The target is a flavodoxin from Vibrio, or possibly one domain of it.

Target sequence: MNHPLPSVIDDKNQWLLDQVNVEFPTKESLIGRDLYQTALTEKQYKMWSGDTSLAPVVDELYLVDFHRLTIMFSILQAKQWPAEQDQAHLIEFFTQIILSDAHQLYVGFHGNTPVTAAIVTDKDESVLISDIVIPPTDNAQFKSSFCQQILTLKENVNLDNLWVEV

Starting binder, a helical miniprotein of 65 residues: SEKAYEEKLLASFTPEQKELYYEFAEIMKDNPDNVEYMKKFNMFLEALKKGDIEEAKKLLEEVKQ

Predicted complex (target, then binder):
């Protein structure tokens, strides 16, 4: 029997898709939204089970607080699409994000190079880490360690109902 | 939309916080591609949001050259 996915997933998806719901959206941002929406059908989620303290995998991790870091976040996200034209549309889409406390964007760095990204959504009693970008790696624990670094930086996380995009 | 975000952010700041913000923002305008300054500005905005004026001033001094 399949259990329903937590509503925090729908909240994040609706919030992000709504970022282009403005008076004069660009055609490129709407194309990017449609590409993103199509990819959502393939996403999978699991409950967090990482109890073990893991060594950090990024040098510095930032909660994004201004637009230029949102641009770096957008570029990282868009590179998950192999076609350069799709990447341009996705960048236009993601740069429409208006920052909010409920949907927090994170960017991790190696030196001055942005290398990781994620969205953390905290709503009601559920937390979701989604839209996770990591570099190619042989470290099977890289994603778990990155998520652990996010959790260390973020305060008051309900670990009993934490979901992570696979 | 950068201006809209700036207006929302400034609505929560005291006059002192606004003055610090504008000073750092001018440095960012003069150094648009400097990643180290972007990181420090991000930390600075977090400090201002938390009311940690001393940390915000420290970060601003680190980029004034």
């Amino acid at each position: 029997m399949n259990h329903p996915l937590p509503s925090v997933i729908d909240d994040k998806n609706q919030w992000l898709l709504d970022q282009v719901n403005v008076e004069f959206p660009t055609k490129e941002s709407l194309i990017g939204r449609d590409l993103y929406q199509t990819a959502l059908t393939e996403k999978q989620y699991k409950m967090w089970s990482g109890d073990t303290s893991l060594a950090p995998v990024v040098d510095e991790l930032y909660l994004v607080d201004f637009h230029r870091l949102t641009i770096m976040f957008s570029i990282l996200q868009a590179k998950q699409w192999p076609a350069e034209q799709d990447q341009a549309h996705l960048i236009e889409f993601f740069t429409q994000i208006i920052l909010s406390d409920a949907h927090q964007l994170y960017v991790g760095f190696h030196g001055n190079t942005p290398v990781t990204a994620a969205i953390v959504t905290d709503k009601d009693e559920s937390v979701l880490i989604s839209d996770i970008v990591i570099p190619p790696t042989d470290n099977a624990q890289f994603k778990s360690s990155f998520c652990q670094q996010i959790l260390t930086l973020k305060e008051n996380v309900n670990l009993d109902n934490l979901w992570v995009e696979v | 939309s950068e201006k809209a975000y700036e207006e929302k952010l400034l609505a929560s700041f005291t006059p002192e916080q606004k003055e610090l913000y504008y000073e750092f923002a001018e440095i960012m305008k003069d150094n648009p591609d400097n990643v180290e300054y972007m990181k420090k500005f991000n930390m600075f905005l977090e400090a201002l949001k938390k009311g940690d004026i001393e940390e915000a001033k420290k970060l601003l001094e680190e980029v004034k050259q």

The site centres on the target's stretch from Glu60 to Met72, which runs from a strand through a loop into a helix and mixes charged and hydrophobic side chains. Target residues around Leu99 and Asn112 flank it. The binding verdicts below come from assessing modelled interfaces, so structures and outcomes alike are computed, not measured. Each trial alters the working design, meaning the best design so far.

Trial 1 makes A11P+Q17K. Neither binder residue, Ala11 in the first helix or Gln17 in the second, has a steady target contact. Is this variant predicted to be a stronger binder than the starting design?

Result: Yes, it is predicted to be much stronger, and it becomes the working design. The new residues also lack steady contacts, but binder Glu2 gains a salt bridge to target Arg68, while binder Tyr5 now lies against target His67 and hydrogen-bonds to target Thr70. The pair may shift how the first helix sits, though neither replacement can be credited alone.

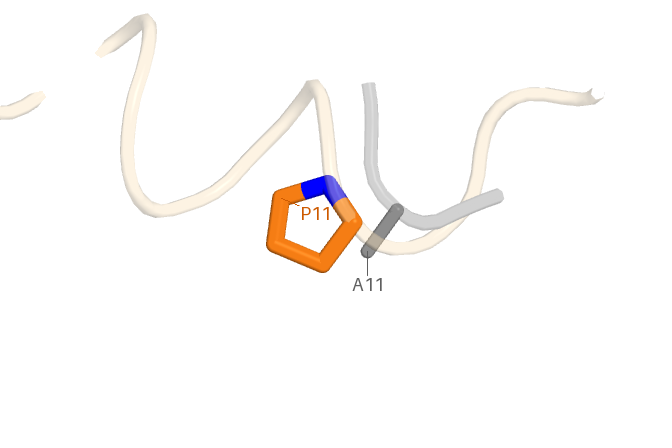
A11P is shown with the old side chain gray and the new one orange; target residues, blue in the close-ups, are too distant to appear here. Only one of the repeated predictions is pictured each time, with dashes for its possible hydrogen bonds; the description keeps to bonds found in a majority of the models.

Trial 2 makes K39I+L45H in the third helix. Binder Lys39 forms a salt bridge with target Glu60, lies along target Tyr62 and Phe109, and hydrogen-bonds to the target's Asn112 and Gly111 backbone. Binder Leu45 rests on target Asp65 and Phe66. What happens to predicted binding?

Result: Predicted binding gets much weaker, with no reliable bound arrangement. Isoleucine cannot supply lysine's charge or hydrogen bonds, and histidine brings polarity beside an aromatic ring, so either could be responsible.

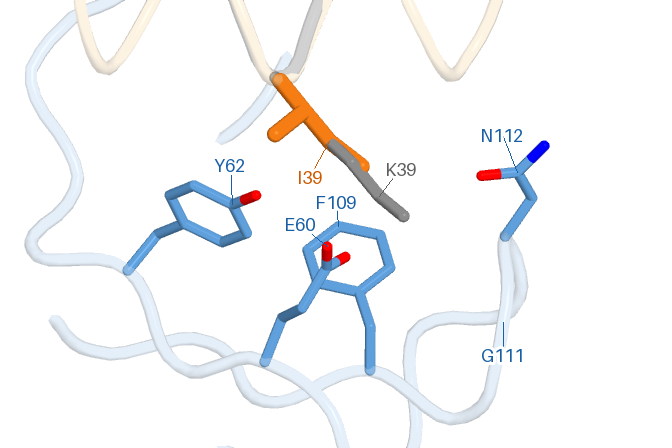
K39I is overlaid on the earlier pose, with target Glu60, Tyr62, Phe109, Gly111 and Asn112.

Trial 3 makes P32I+F41H. The backbone of binder Pro32, in a loop, hydrogen-bonds to target Arg68, and binder Phe41, in the third helix, meets target Phe66. Does the modelled variant hold on more tightly?

Result: Seemingly not; its predicted grip loosens greatly. Binder Ile32 only grazes target Arg68, while binder His41 still meets target Phe66. Binder Met38 reaches target Met72, but binder Glu2 loses target His67 and Arg68, and binder Tyr5 loses its bond to target Thr70. An altered loop or a more polar ring may be the cause.

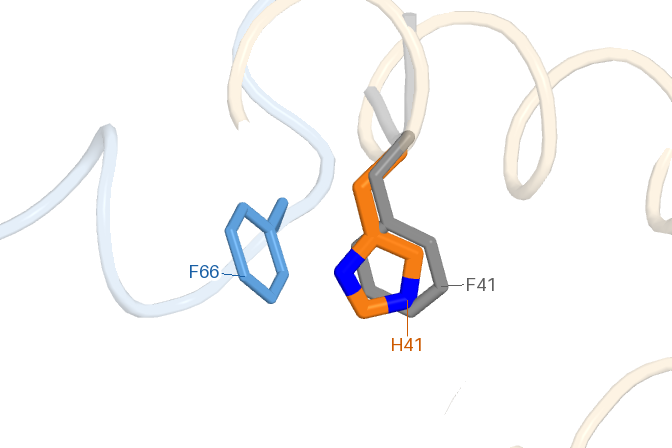
F41H is shown beside target Phe66.

Trial 4 makes A4G+K49Y. Binder Ala4, in the first helix, brushes target Ile98, and binder Lys49, in the third, forms a salt bridge with target Asp65. Would this variant be expected to lose grip?

Result: Yes, its predicted grip loosens sharply, and its placement becomes uncertain. Tyrosine removes a complementary charge and glycine tends to destabilize helices, so both may contribute.

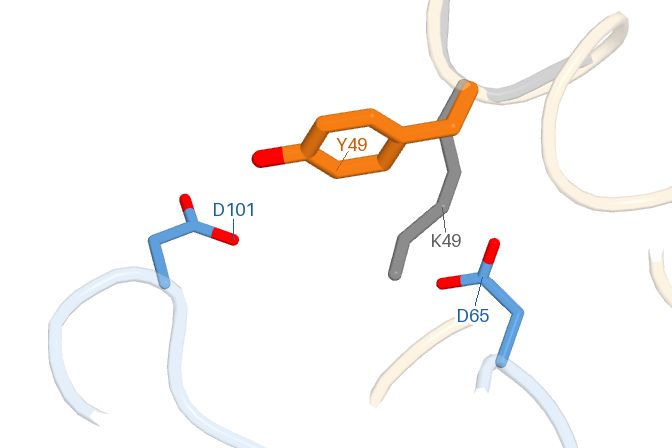
K49Y is overlaid on the earlier pose, with target Asp65 and Asp101.

Trial 5 makes P15D. Binder Pro15, in the second helix, has no lasting target contact. Is the variant predicted to be a stronger binder than the working design?

Result: No, it is predicted to be much weaker. Binder Glu46 comes against target Asp65, and binder Lys49 gains a salt bridge to target Asp101. These changes do not readily explain so large a loss.

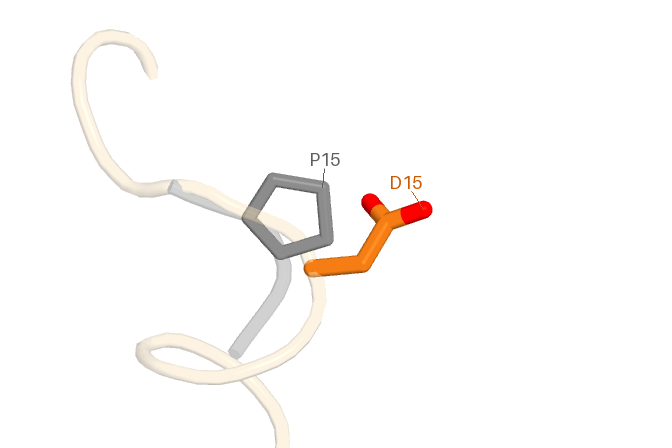
P15D is shown with no target residue near enough to draw.

Trial 6 makes N42R. Binder Asn42, midway along the third helix, hydrogen-bonds to the backbone of target Leu63 and Asp65 and nestles against target Asp65, Phe66 and Leu69. What happens to modelled binding?

Result: Modelled binding gets far weaker, and no dependable complex emerges. Arginine is probably too long to reproduce the bonds that asparagine's short amide makes with the target backbone.

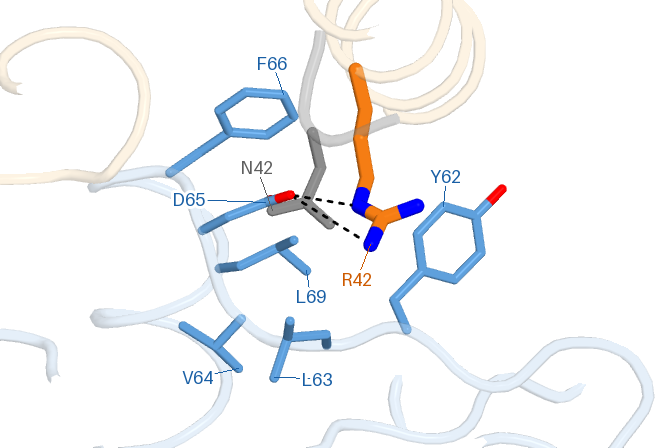
N42R is shown with target Tyr62 through Phe66 and Leu69.

Trial 7 makes K8R. Binder Lys8, in the first helix, touches target Ile98 and hydrogen-bonds to the backbone of target Leu99. Does the modelled variant hold on more tightly?

Result: Seemingly not; its predicted grip loosens. Binder Arg8 still touches target Ile98 but lacks the hydrogen bond, and binder Tyr5 loses its own contact with that residue. Since the charge is preserved, the shape of the side chain's tip probably matters.

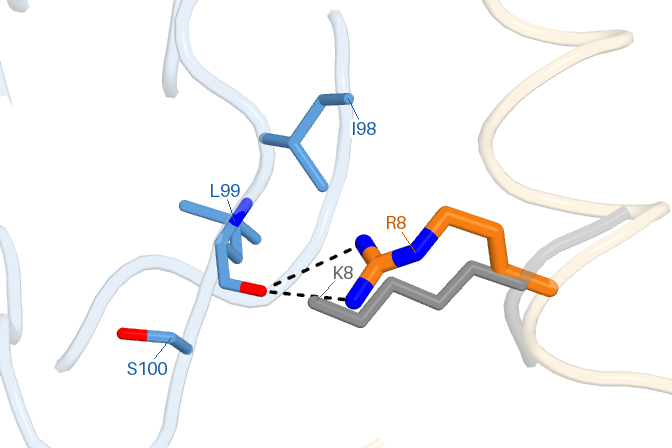
K8R is shown with target Ile98, Leu99 and Ser100.

Trial 8 makes Y5T+M38Q. Binder Tyr5, in the first helix, contacts target Phe66, His67, Thr70, Ile98 and Leu99, with hydrogen bonds to the target's Thr70 and Ile97 backbone. Binder Met38, in the third, lies against target Phe66 and Arg68. Would this variant be expected to lose grip?

Result: Yes, its computed grip loosens greatly, leaving no trustworthy binding position. Losing a broad ring, making a hydrophobic contact polar, or both could account for this.

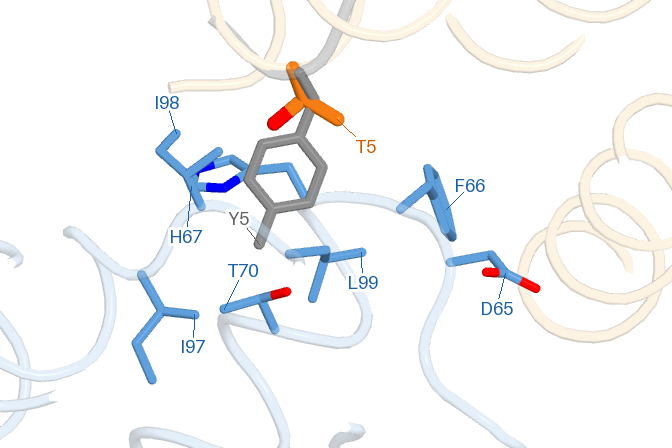
Y5T is overlaid on the earlier pose, with target residues including Phe66, His67, Thr70, Ile98 and Leu99.

Trial 9 makes E46Y. Binder Glu46, in the third helix, holds its negative charge near the equally negative target Asp65. Is the variant predicted to be a stronger binder?

Result: No, it is predicted to be about equivalent and is not kept. Binder Tyr46 rests on target Leu63 and Asp65, and its backbone hydrogen-bonds to the latter. However, binder Glu36 approaches the like-charged target Glu60, and binder Tyr5 loses its hydrogen bonds and its contact with target Ile98. The gains and losses may cancel.

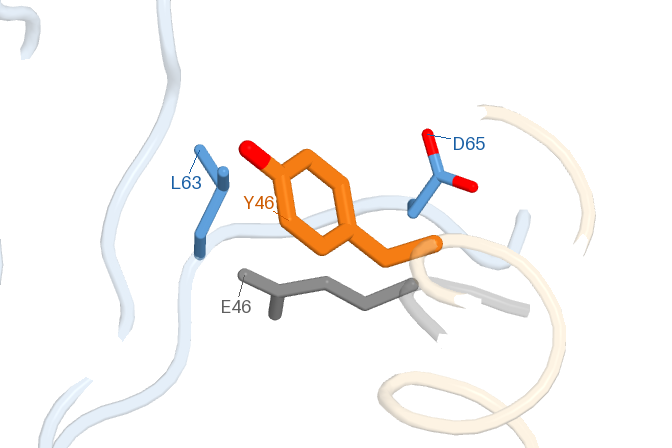
E46Y is shown with target Leu63 and Asp65.

Trial 10 makes F41Y+K49L. Binder Phe41 sits against target Phe66, and binder Lys49 pairs with target Asp65. What happens to predicted binding?

Result: Predicted binding gets much weaker, and the binder cannot be placed with confidence. The added hydroxyl may fit poorly, and leucine cannot form a salt bridge, but their effects are not separated.

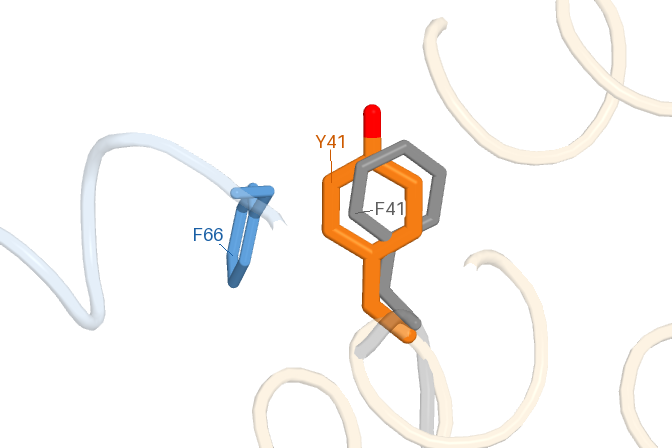
F41Y is overlaid on the earlier pose, with target Phe66.

Trial 11 makes N42M, replacing the binder amide that bonds to the backbone of target Leu63 and Asp65. Does the modelled variant hold on more tightly?

Result: Seemingly not; its predicted grip is far looser, with no well-defined complex. Methionine is flexible and uncharged, which suggests that arginine's charge was not the whole problem and that the amide's hydrogen bonds or compact size matter.

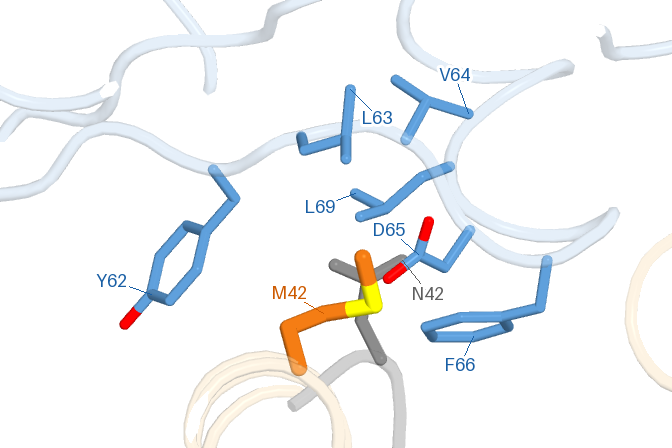
N42M is shown with target Tyr62 through Phe66 and Leu69.

Trial 12 makes M43I. Binder Met43, in the third helix, leans on target Tyr62. Would this variant be expected to lose grip?

Result: Yes, its predicted grip loosens greatly. Binder Ile43 still touches target Tyr62, and binder Tyr5 loses target Ile98, which hardly explains the size of the drop. A branched side chain may adapt to the ring less well than flexible methionine.

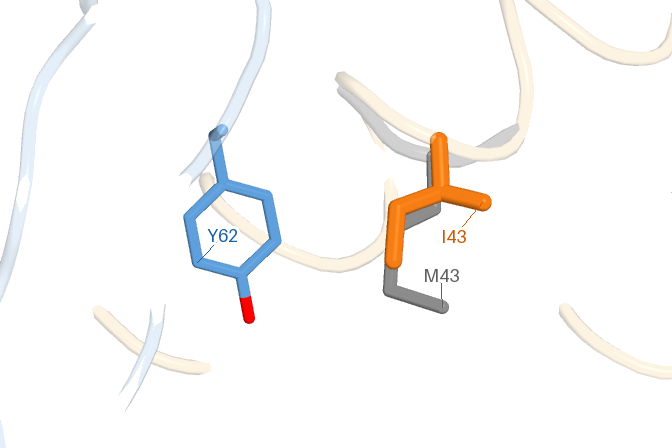
M43I is shown beside target Tyr62.

Trial 13 makes S12G+K17Q, altering the first helix and restoring the original glutamine in the second. Neither binder Ser12 nor Lys17 steadily touches the target. Is the variant predicted to be a stronger binder?

Result: No, it is predicted to be far weaker. The new residues make no steady contact either, and binder Tyr5 again loses target Ile98. The effect is presumably indirect, perhaps through helix stability, and cannot be assigned to either replacement.

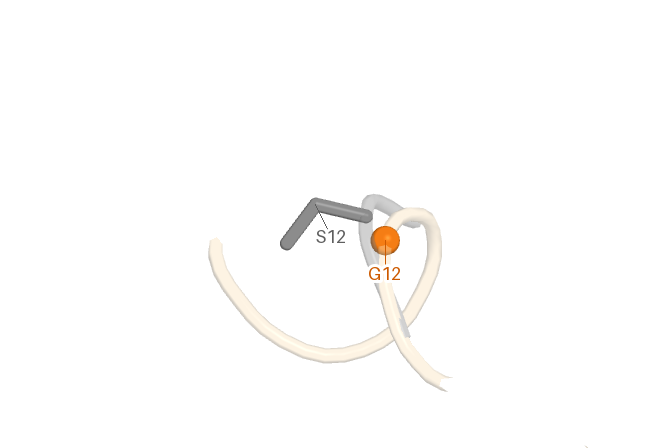
S12G is shown with no target residue near enough to draw.

Trial 14 makes E46R, reversing the charge of binder Glu46 beside target Asp65. What happens to computed binding?

Result: Computed binding improves, and this becomes the working design. Binder Arg46 lies against target Leu63 and Asp65 and forms salt bridges with target Asp65 and Asp101, while binder Lys49 also pairs with that Asp101. Meanwhile, binder Glu36 nears target Glu60, binder Glu2 loses its bridge to target Arg68, and binder Tyr5 leaves target Phe66 and Ile98. Tyrosine offered similar packing here without a gain, so complementary charge is the likely benefit.

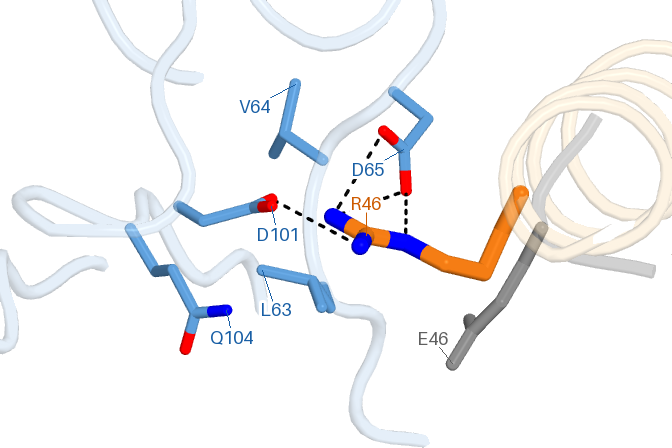
E46R is shown with target Leu63, Val64, Asp65, Asp101 and Gln104.

Trial 15 makes Y5F. Binder Tyr5 now touches target His67 and Leu99 and hydrogen-bonds to the backbone of target Asp65. Does the modelled variant hold on more tightly?

Result: Seemingly not; its predicted grip stays similar, and tyrosine is retained. Binder Phe5 has no steady contact, while binder Glu2 gains one with target Phe66. The tyrosine's contacts appear dispensable or replaceable in this design.

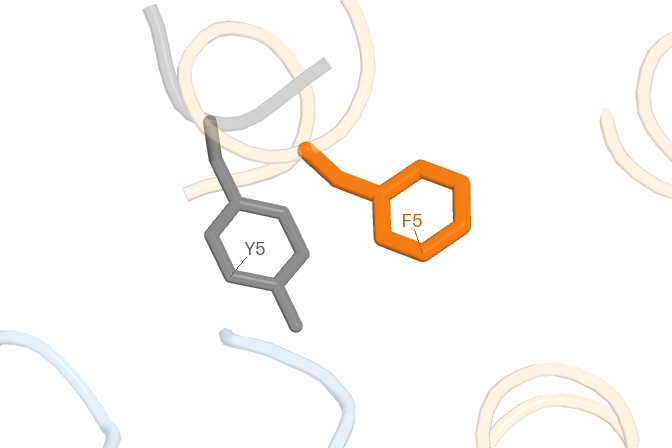
Y5F is shown with the old binder overlaid on the new pose and no target residue near enough to draw.

Trial 16 makes E2K+N42W. Binder Glu2, in the first helix, touches target His67, and binder Asn42 now bonds to the backbone of target Leu63, Asp65 and Phe66. Would this variant be expected to lose grip?

Result: Yes, its modelled grip loosens sharply, with no convincing bound arrangement. Bulky tryptophan probably cannot stand in for the amide, although the charge reversal may also contribute.

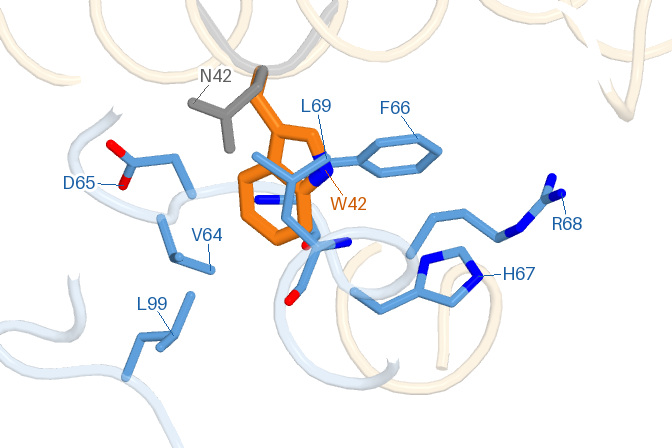
N42W is overlaid on the earlier pose, with target Val64 through Leu69 and Leu99.

Trial 17 makes N42H+R46I. Binder Asn42 bonds to the target backbone, and binder Arg46 bridges target Asp65 and Asp101. Is the variant predicted to be a stronger binder?

Result: No, it is predicted to be much weaker, and its position is unresolved. Histidine can hydrogen-bond but probably with unsuitable geometry, and isoleucine cannot form salt bridges. Either change could drive the loss.

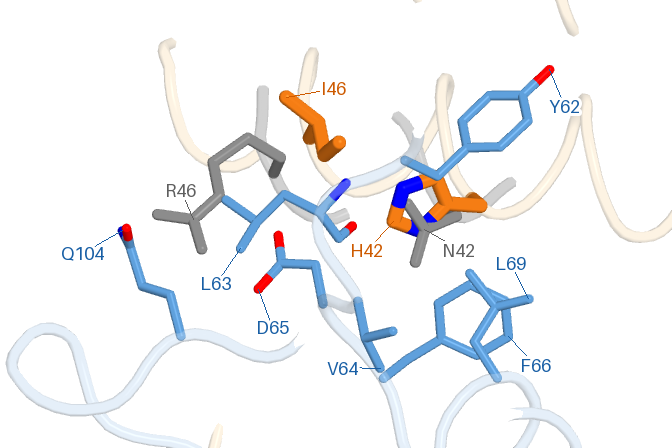
N42H+R46I is shown with target Tyr62 through Phe66, Leu69 and Gln104.

The best design overall carries A11P+Q17K+E46R and is predicted to bind far better than the start.

Final sequence: SEKAYEEKLLPSFTPEKKELYYEFAEIMKDNPDNVEYMKKFNMFLRALKKGDIEEAKKLLEEVKQ

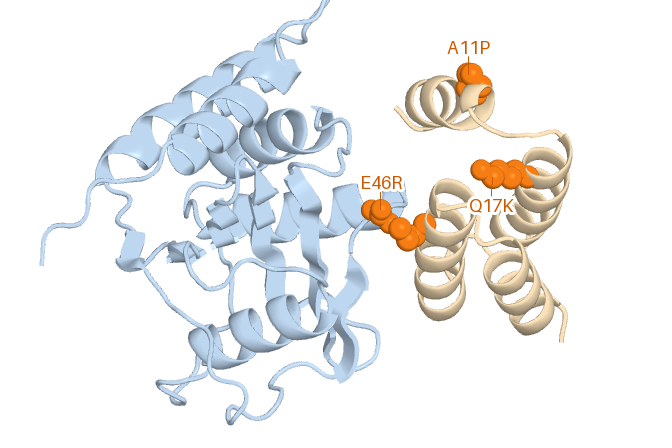
The final complex is shown with the target pale blue, the binder pale orange and the side chains that differ from the start as orange spheres.

Against this target, the predictions favor a binder whose third helix carries the interface. They favor a compact asparagine at binder position 42, bonding to the target backbone around Asp65, and arginine at binder position 46, facing target Asp65 and Asp101. Methionine is preferred to isoleucine at binder position 43, against target Tyr62, and lysine to arginine at binder position 8.

Paired replacements suggest, less firmly, keeping binder Lys39 and Lys49 opposite the target's acidic residues, binder Pro32 beside target Arg68, and the hydrophobic binder residues Met38, Phe41 and Leu45 around target Phe66. Binder position 5 accepts tyrosine or phenylalanine. The predictions argue against larger side chains at binder position 42, against making the hydrophobic contacts with target Phe66 polar, and against removing the third helix's positive contacts. They also favor keeping binder Pro15 and the Pro11 and Lys17 pair, so a residue without target contacts should not be assumed free to change.